# Nanobody substitutions against a DjlA N-terminal domain-containing protein

The target is a co-chaperone DjlA N-terminal domain-containing protein from unclassified Deltaproteobacteria, and the sequence used may be just one domain of it. Everything said here about binding, structures and outcomes alike, comes from computed predictions rather than measurements.

Target sequence: MTDTEKLIYLSNLVIVARCDGETATSEVEVVTRACAEIGASNWTLQQALNQFGDPLPSLRALVRFSDRVRNLEDMIAICIADSELSPQEKKVIAKVAIDIGLSQDQTNQIISQVLAQR

Starting nanobody (VHH), 123 residues: QVQLVESGGGLVQAGGSLRLSCAASGRTSSIEAMGWFRQAPGKERESVAAIIFKYSLTHYADSVKGRFTISRDNSKNTVYLQMNSLKPEDTAVYYCAAARDYYNGLEDDADYWGQGTQVTVSS

Computed backbone of the complex, before any changes:
């Protein structure tokens, strides 16, 4: 991933983490772990966090399919960090997944598999 | 160590169909994705289609969407590429490929490669 794509990746996670207007400590931990795993700088993470205040900003697709799948996996992990996946969280995740270039069927298959493994 | 063996290549007229097969052997339990690349003369190798095993997800290059279908055998050792409505621009050497970690493979590179099979589409 490019530095721009790393910012997109983390921004998508922050959008999902903040879809209810607040971010729990466990959700911050998942976003921070994702930042380290993709090799993004702390500066990039702070830029993603500072986009707070936009309800659902226009999102940009990630170039690689594998990065889109990985981004969705992390979005789900954020939502289930402390609790079950709510209907509102499912709706936000589905919208973000489509905006980044995953089909509805691909998104449903990933969500179903992640939840079944819990 | 994984070995990939392709079959099913050949000569076909435009509008025709071919089915490529890739049999995997060796330590196949370590593979998270399999797919197909192609390289036409004078062009860079490009990803055609991939299947991620964990989610049974398929992914296609835009140039082949709706015409090509990747599928996996129930034994999980064989992957197929069904190629329909073939065009002369589909002429290339087709390579089976596999990745241990789908995060890092099958879009521009892979961990394991087959020898390639020639597909020639005549007008």
């Amino acid at each position: 991933m490019t530095d721009t794509e790393k910012l997109i990746y983390l921004s998508n996670l922050v959008i999902v983490a903040r879809c209810d207007g607040e971010t729990a400590t466990s959700e911050v931990e998942v976003v921070t772990r994702a930042c380290a795993e993709i090799g993004a700088s702390n500066w990039t993470l702070q830029q993603a966090l500072n986009q707070f205040g936009d309800p659902l900003p226009s999102l940009r697709a990630l170039v690689r399919f594998s990065d889109r799948v990985r981004n969705l996996e992390d979005m789900i992990a954020i939502c289930i960090a402390d609790s079950e996946l709510s209907p509102q969280e499912k709706k936000v995740i589905a919208k973000v997944a489509i905006d980044i270039g995953l089909s509805q069927d691909q998104t449903n298959q990933i969500i179903s598999q992640v939840l079944a493994q819990r | 160590q994984v070995q990939l063996v392709e079959s099913g290549g050949g000569l076909v007229q435009a509008g025709g169909s071919l089915r490529l097969s890739c049999a995997a052997s060796g330590r196949t339990s370590s593979i998270e994705a399999m797919g197909w690349f192609r390289q036409a003369p004078g062009k860079e190798r490009e990803s055609v289609a991939a299947i991620i095993f964990k989610y049974s997800l398929t992914h296609y290059a835009d140039s082949v969407k709706g015409r090509f279908t990747i599928s996996r055998d129930n034994s999980k050792n064989t992957v197929y590429l069904q190629m329909n409505s073939l065009k002369p621009e589909d002429t290339a050497v087709y390579y089976c490929a596999a990745a241990r970690d789908y995060y890092n493979g099958l879009e521009d590179d892979a961990d394991y490669w087959g020898q390639g099979t020639q597909v020639t589409v005549s007008s």

The site is mostly helical, mixing nonpolar target residues (F65, V69, I110) with charged and polar ones (R64, S66, R70, E73, Q106, Q113). The nanobody meets it with CDR2 (I52 to H59) and CDR3 (Y102 to D108). Numbering is sequential along each chain, without an antibody scheme. Each mutant is compared with the parent sequence, meaning the best design up to that point.

## A99T and A110L

Neither of these CDR3 alanines has a steady contact with the target. The mutant is more likely to bind, by the model, and becomes the parent sequence.

The new side chains make no steady contact either, but binder L106 now rests against target F65 and S66. Binder I52 moves from target F65 to V69, which binder L57 leaves. An indirect effect on loop shape is plausible, though neither substitution can be credited alone.

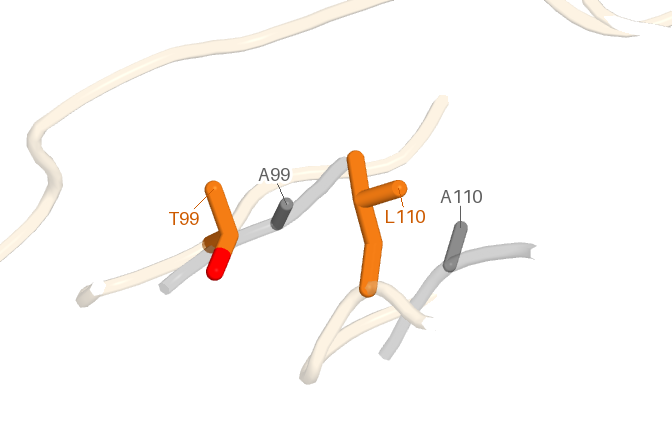
A99T and A110L, with old side chains gray and new ones orange; target residues, blue in these close-ups, are too distant to appear. In every panel, a dashed line is a polar contact in that particular model; the description keeps to bonds found in a majority of the models.

## Y55V and L57R

In CDR2, Y55 hydrogen-bonds to target E73 and packs against E73, I110 and Q113, while L57 lies against target F65, Q106, Q109 and I110. The model rates this mutant far less likely to bind.

No reliable pose emerges. Valine lacks tyrosine's reach and hydroxyl, and arginine brings charge to a partly nonpolar patch, so either could be responsible.

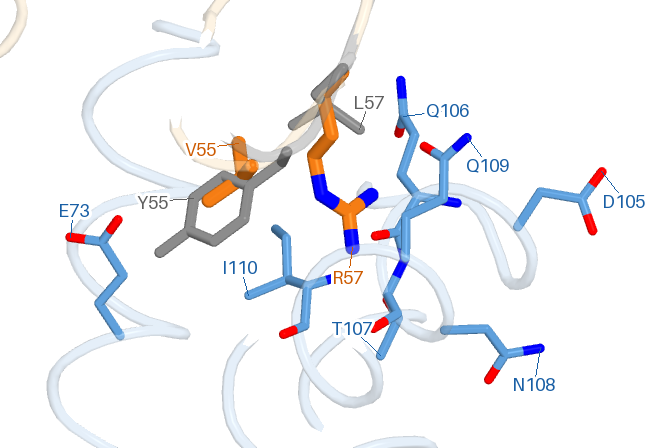
Y55V and L57R on the parent's pose, with target E73, Q106, Q109 and I110 among the residues drawn.

## Y55M and Y103R

Both tyrosines hydrogen-bond to target E73. Y55 also leans on target I110 and Q113, and Y103, in CDR3, on R70. Binding is less likely by the model, and the parent sequence stays.

M55 still touches I110 and Q113 but loses E73. R103 forms a salt bridge with E73, packs against R70 and makes a backbone hydrogen bond to it. This mutant alone cannot separate the two effects.

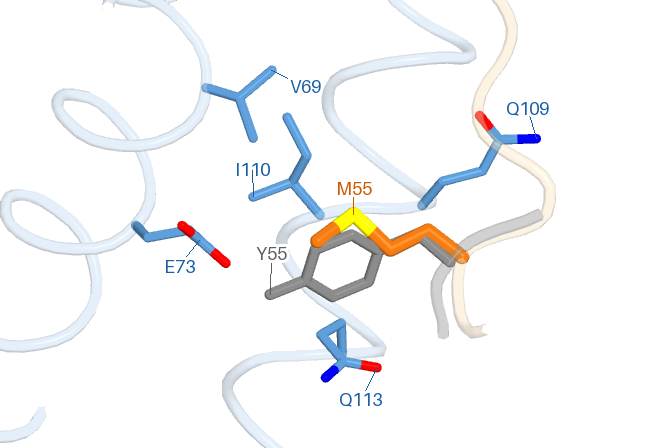
Y55M beside target V69, E73, Q109, I110 and Q113.

## Y55F and E107L

Y55 donates a hydrogen bond to target E73. In CDR3, E107 forms a salt bridge with target R64 and hydrogen-bonds to S66 and the backbone of F65 and S66. The modelled chance of binding falls sharply.

The mutant cannot be placed with confidence. Phenylalanine keeps the ring without the hydroxyl, and leucine has no carboxylate, so polar anchors probably go from both loops at once.

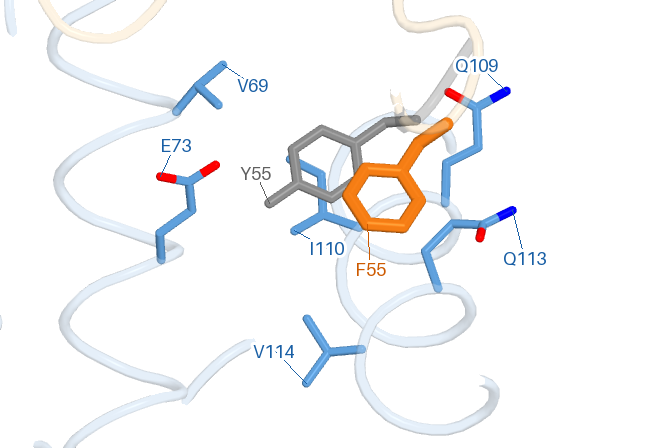
Y55F on the parent's pose, near target V69, E73, I110 and Q113.

## Y103R

Binder Y103 lies against target R70 and E73 and hydrogen-bonds to E73. With this substitution alone, the nanobody is more likely to bind, by the model, and the mutant becomes the parent sequence.

R103 makes salt bridges with target E37, E73 and D74 while still packing against R70. That acidic cluster apparently outweighs the like charge of R70. Binder S56 also gains a backbone hydrogen bond to target Q109, and binder Y102 packs against E73. The comparison points to Y55M as the liability in the earlier pair.

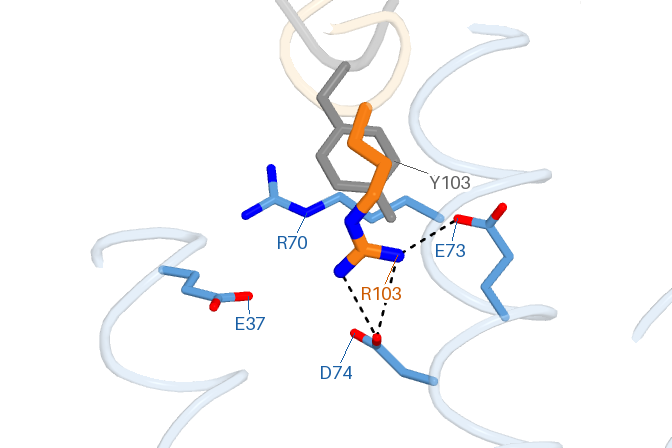
Y103R among target E37, R70, E73 and D74.

## I52L and Y102K

Binder I52 touches target V69, and Y102 packs against V69 and E73 and hydrogen-bonds to E73. This pair leaves the nanobody much less likely to bind in the model.

L52 keeps V69, but K102 lies against target E37 and R70 instead, and the pose shifts. Binder E32 gains a salt bridge with R70, while S56 and L57 lose target Q109, and L57 also loses I110. The tyrosine may help hold the nanobody in register, although I52L could contribute.

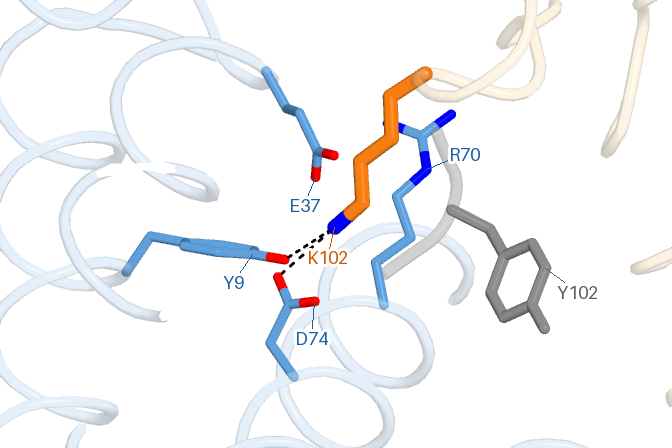
Y102K with target Y9, E37, R70 and D74, the parent laid onto the mutant's pose.

## S56D

Binder S56, in CDR2, hydrogen-bonds through its backbone to target Q109. By the model, the mutant is about as likely to bind as the parent sequence, which is retained.

D56 keeps the same bond. A backbone contact needs no particular side chain, which probably explains why aspartate is tolerated.

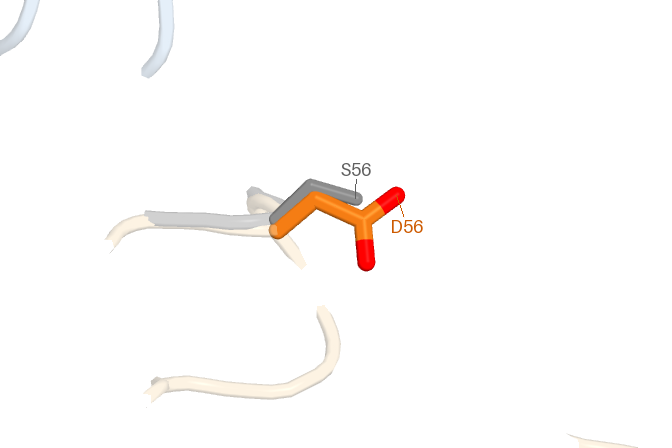
S56D, with no target residue close enough to be drawn.

## Y55E and G105S

Y55 contacts target E73, I110 and Q113, while G105 in CDR3 only grazes target S66. The prediction makes binding far less likely.

There is no dependable pose. Glutamate would replace a hydrogen-bond donor with a negative charge beside E73, and serine may restrict a loop shape that glycine allows. Their shares of the loss are unknown.

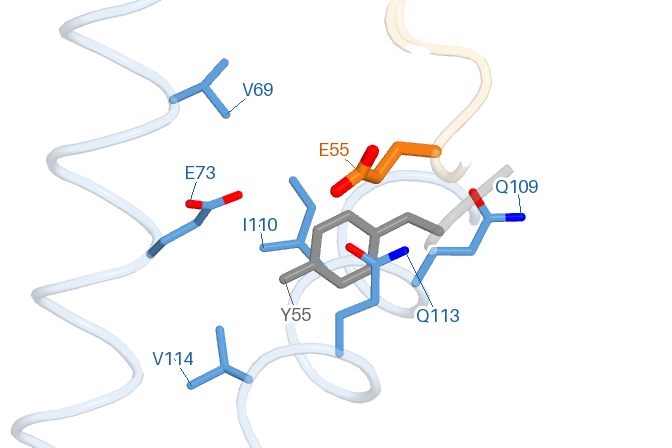
Y55E near target V69, E73, I110 and Q113.

## S56V and H59F

S56 has its backbone bond to target Q109, and H59, also in CDR2, rests on target F65. This mutant is less likely to bind, according to the model.

F59 still sits on F65, but V56 only brushes Q109, without the hydrogen bond. Branched valine may disturb the local backbone, though an effect of H59F cannot be excluded.

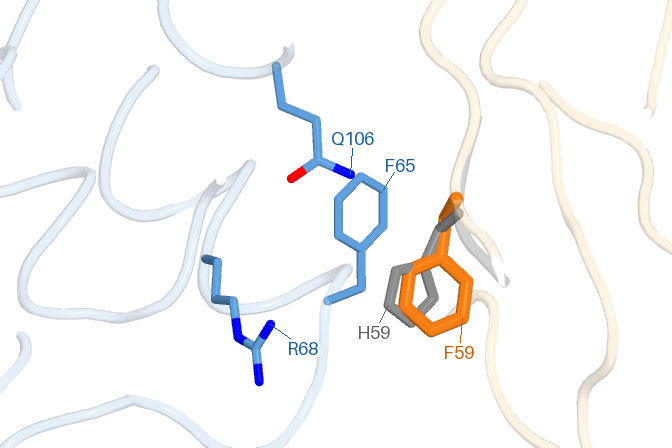
H59F beside target F65, R68 and Q106.

## R103V and D108N

In CDR3, R103 pairs with target E37, E73 and D74, and D108 with target R64. The model puts the chance of binding much lower.

The nanobody adopts a different pose, in which neither new residue has a steady target contact. Both substitutions remove a charge, so the loss of salt bridges at separate parts of the site is a likely cause.

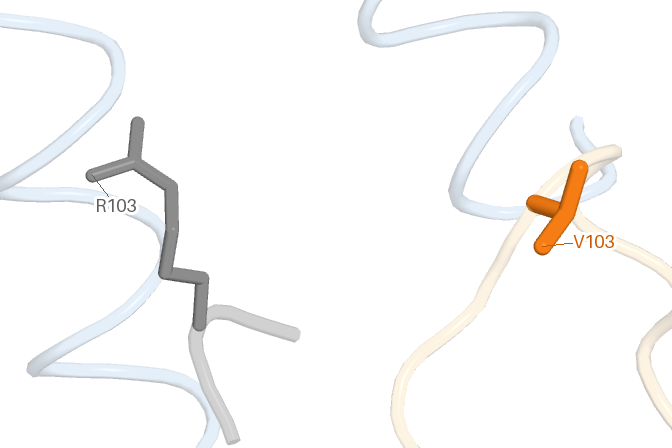
R103V with the parent laid onto the mutant's pose and no target residue close enough to be drawn.

## S56G and R103V

S56 bonds to target Q109 through its backbone, and R103 reaches the target's acidic cluster. Binding becomes far less likely, by the model.

No pose is predicted with confidence. Short, nonpolar valine cannot replace arginine's salt bridges, and glycine may loosen CDR2. R103V is shared with the previous mutant, which makes it a suspect without isolating it.

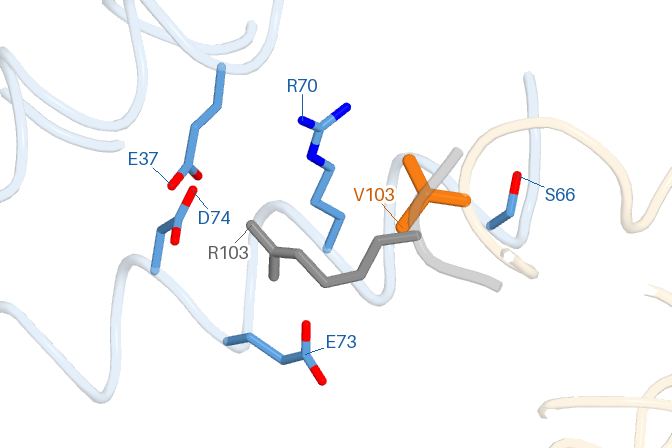
R103V near target E37, S66, R70, E73 and D74.

## Y55E and E107S

Y55 hydrogen-bonds to target E73, while E107 packs against target R64 and hydrogen-bonds to S66 and the backbone of F65 and S66. The model finds the mutant much less likely to bind.

Its placement is uncertain. E55 would probably repel E73, and serine may be too short to reproduce the hydrogen bonds of E107.

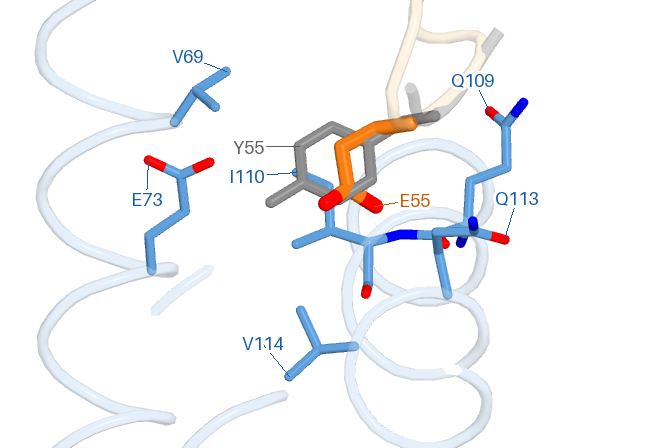
Y55E on the parent's pose, near target V69, E73, I110 and Q113.

## R103E

Binder R103 forms salt bridges with target E37, E73 and D74 and lies along R70. In the model, reversing this charge makes binding far less likely.

E103 still packs against R70 but puts a negative charge near E73, and binder Y102 no longer packs against E73. This single substitution suggests that the acidic cluster, more than R70, sets the preference here: tyrosine can donate a hydrogen bond, arginine adds a complementary charge, and glutamate is repelled.

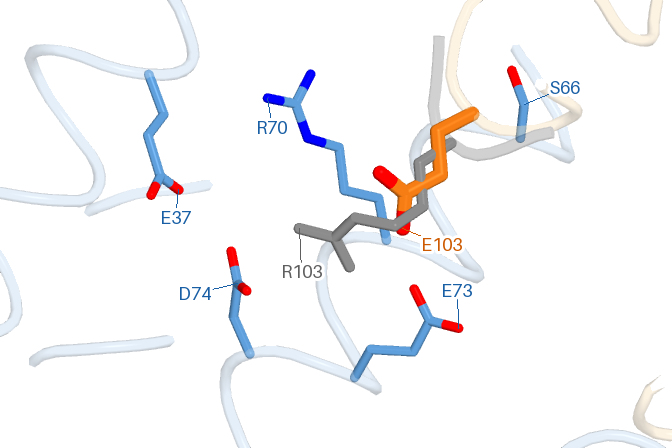
R103E among target E37, S66, R70, E73 and D74.

## S56H and Y102K

S56 makes its backbone bond to target Q109, and Y102 contacts target V69 and E73. The mutant comes out less likely to bind, by the model.

H56 has no steady contact, and K102 lies against target E37 and R70, close to the like charge of R70. The pose shifts, with binder E32 pairing with R70 and binder L57 leaving target Q109 and I110. Both Y102K mutants show these changes, suggesting that this substitution drives the shift, although it is never tested alone.

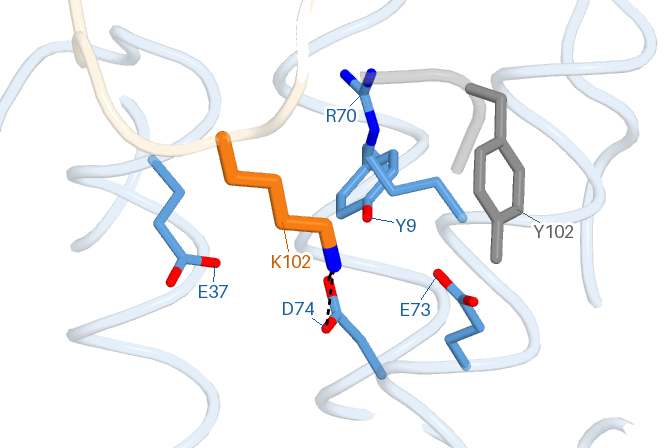
Y102K with target Y9, E37, R70, E73 and D74, the parent laid onto the mutant's pose.

## K54Q

In the parent sequence, CDR2 residue K54 has a salt bridge with target E73 and a backbone hydrogen bond to target Q113. With glutamine here, the modelled likelihood of binding drops steeply.

Q54 only skims target Q113 and Q117, and binder R103 loses its salt bridge with target E37. The positive charge probably helps seat CDR2 next to E73, with effects that extend to CDR3.

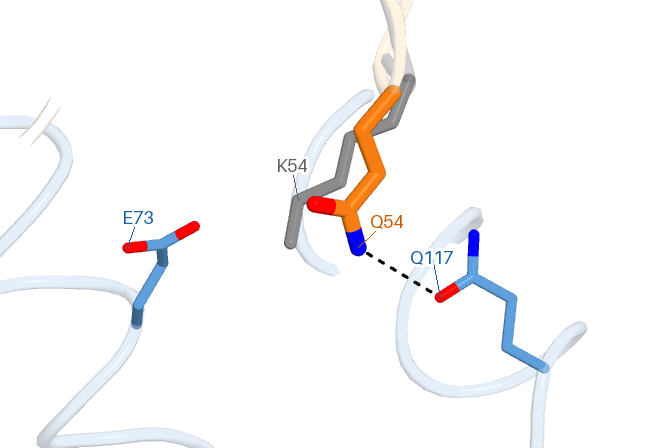
K54Q with target E73 and Q117.

## The final design

The best design carries A99T, A110L and Y103R. By the model, it is far more likely to bind than the starting nanobody, and its interface is predicted with confidence.

Final sequence: QVQLVESGGGLVQAGGSLRLSCAASGRTSSIEAMGWFRQAPGKERESVAAIIFKYSLTHYADSVKGRFTISRDNSKNTVYLQMNSLKPEDTAVYYCAATRDYRNGLEDDLDYWGQGTQVTVSS

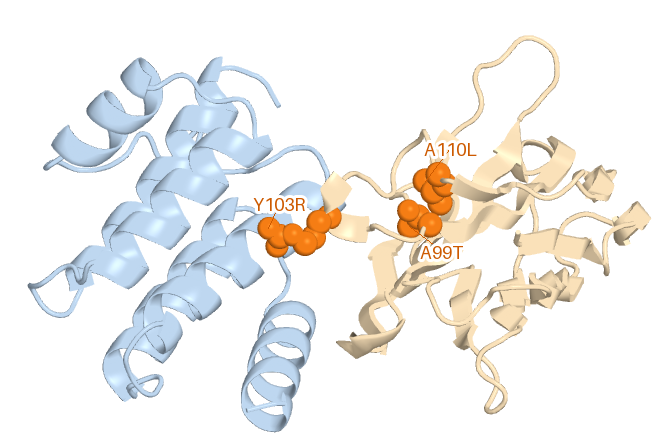
The final complex, with the target pale blue, the binder pale orange and side chains that differ from the start as orange spheres.

## What the target wants from a binder

The predictions favor positive charges and hydrogen-bond donors around target E73. The clearest evidence is for arginine at binder position 103, which also reaches target E37 and D74, and lysine at 54. Tyrosines at 55 and 102 combine hydrogen bonds to E73 with packing against target I110 and V69, respectively.

The favored design covers target F65, V69 and I110 with binder I52, L57, H59 and L106, and meets target R64 and S66 with the acidic E107 and D108. Support for these positions comes only from contacts and paired substitutions. Binder position 56 accepts serine or aspartate, both keeping the backbone bond to target Q109. T99 and L110 are favored as a pair, apparently indirectly.

The predictions argue against acidic side chains near E73, removing the positive charge at 54 or 103, and replacing either tyrosine. Changes that strip the carboxylates from 107 or 108 also warrant caution.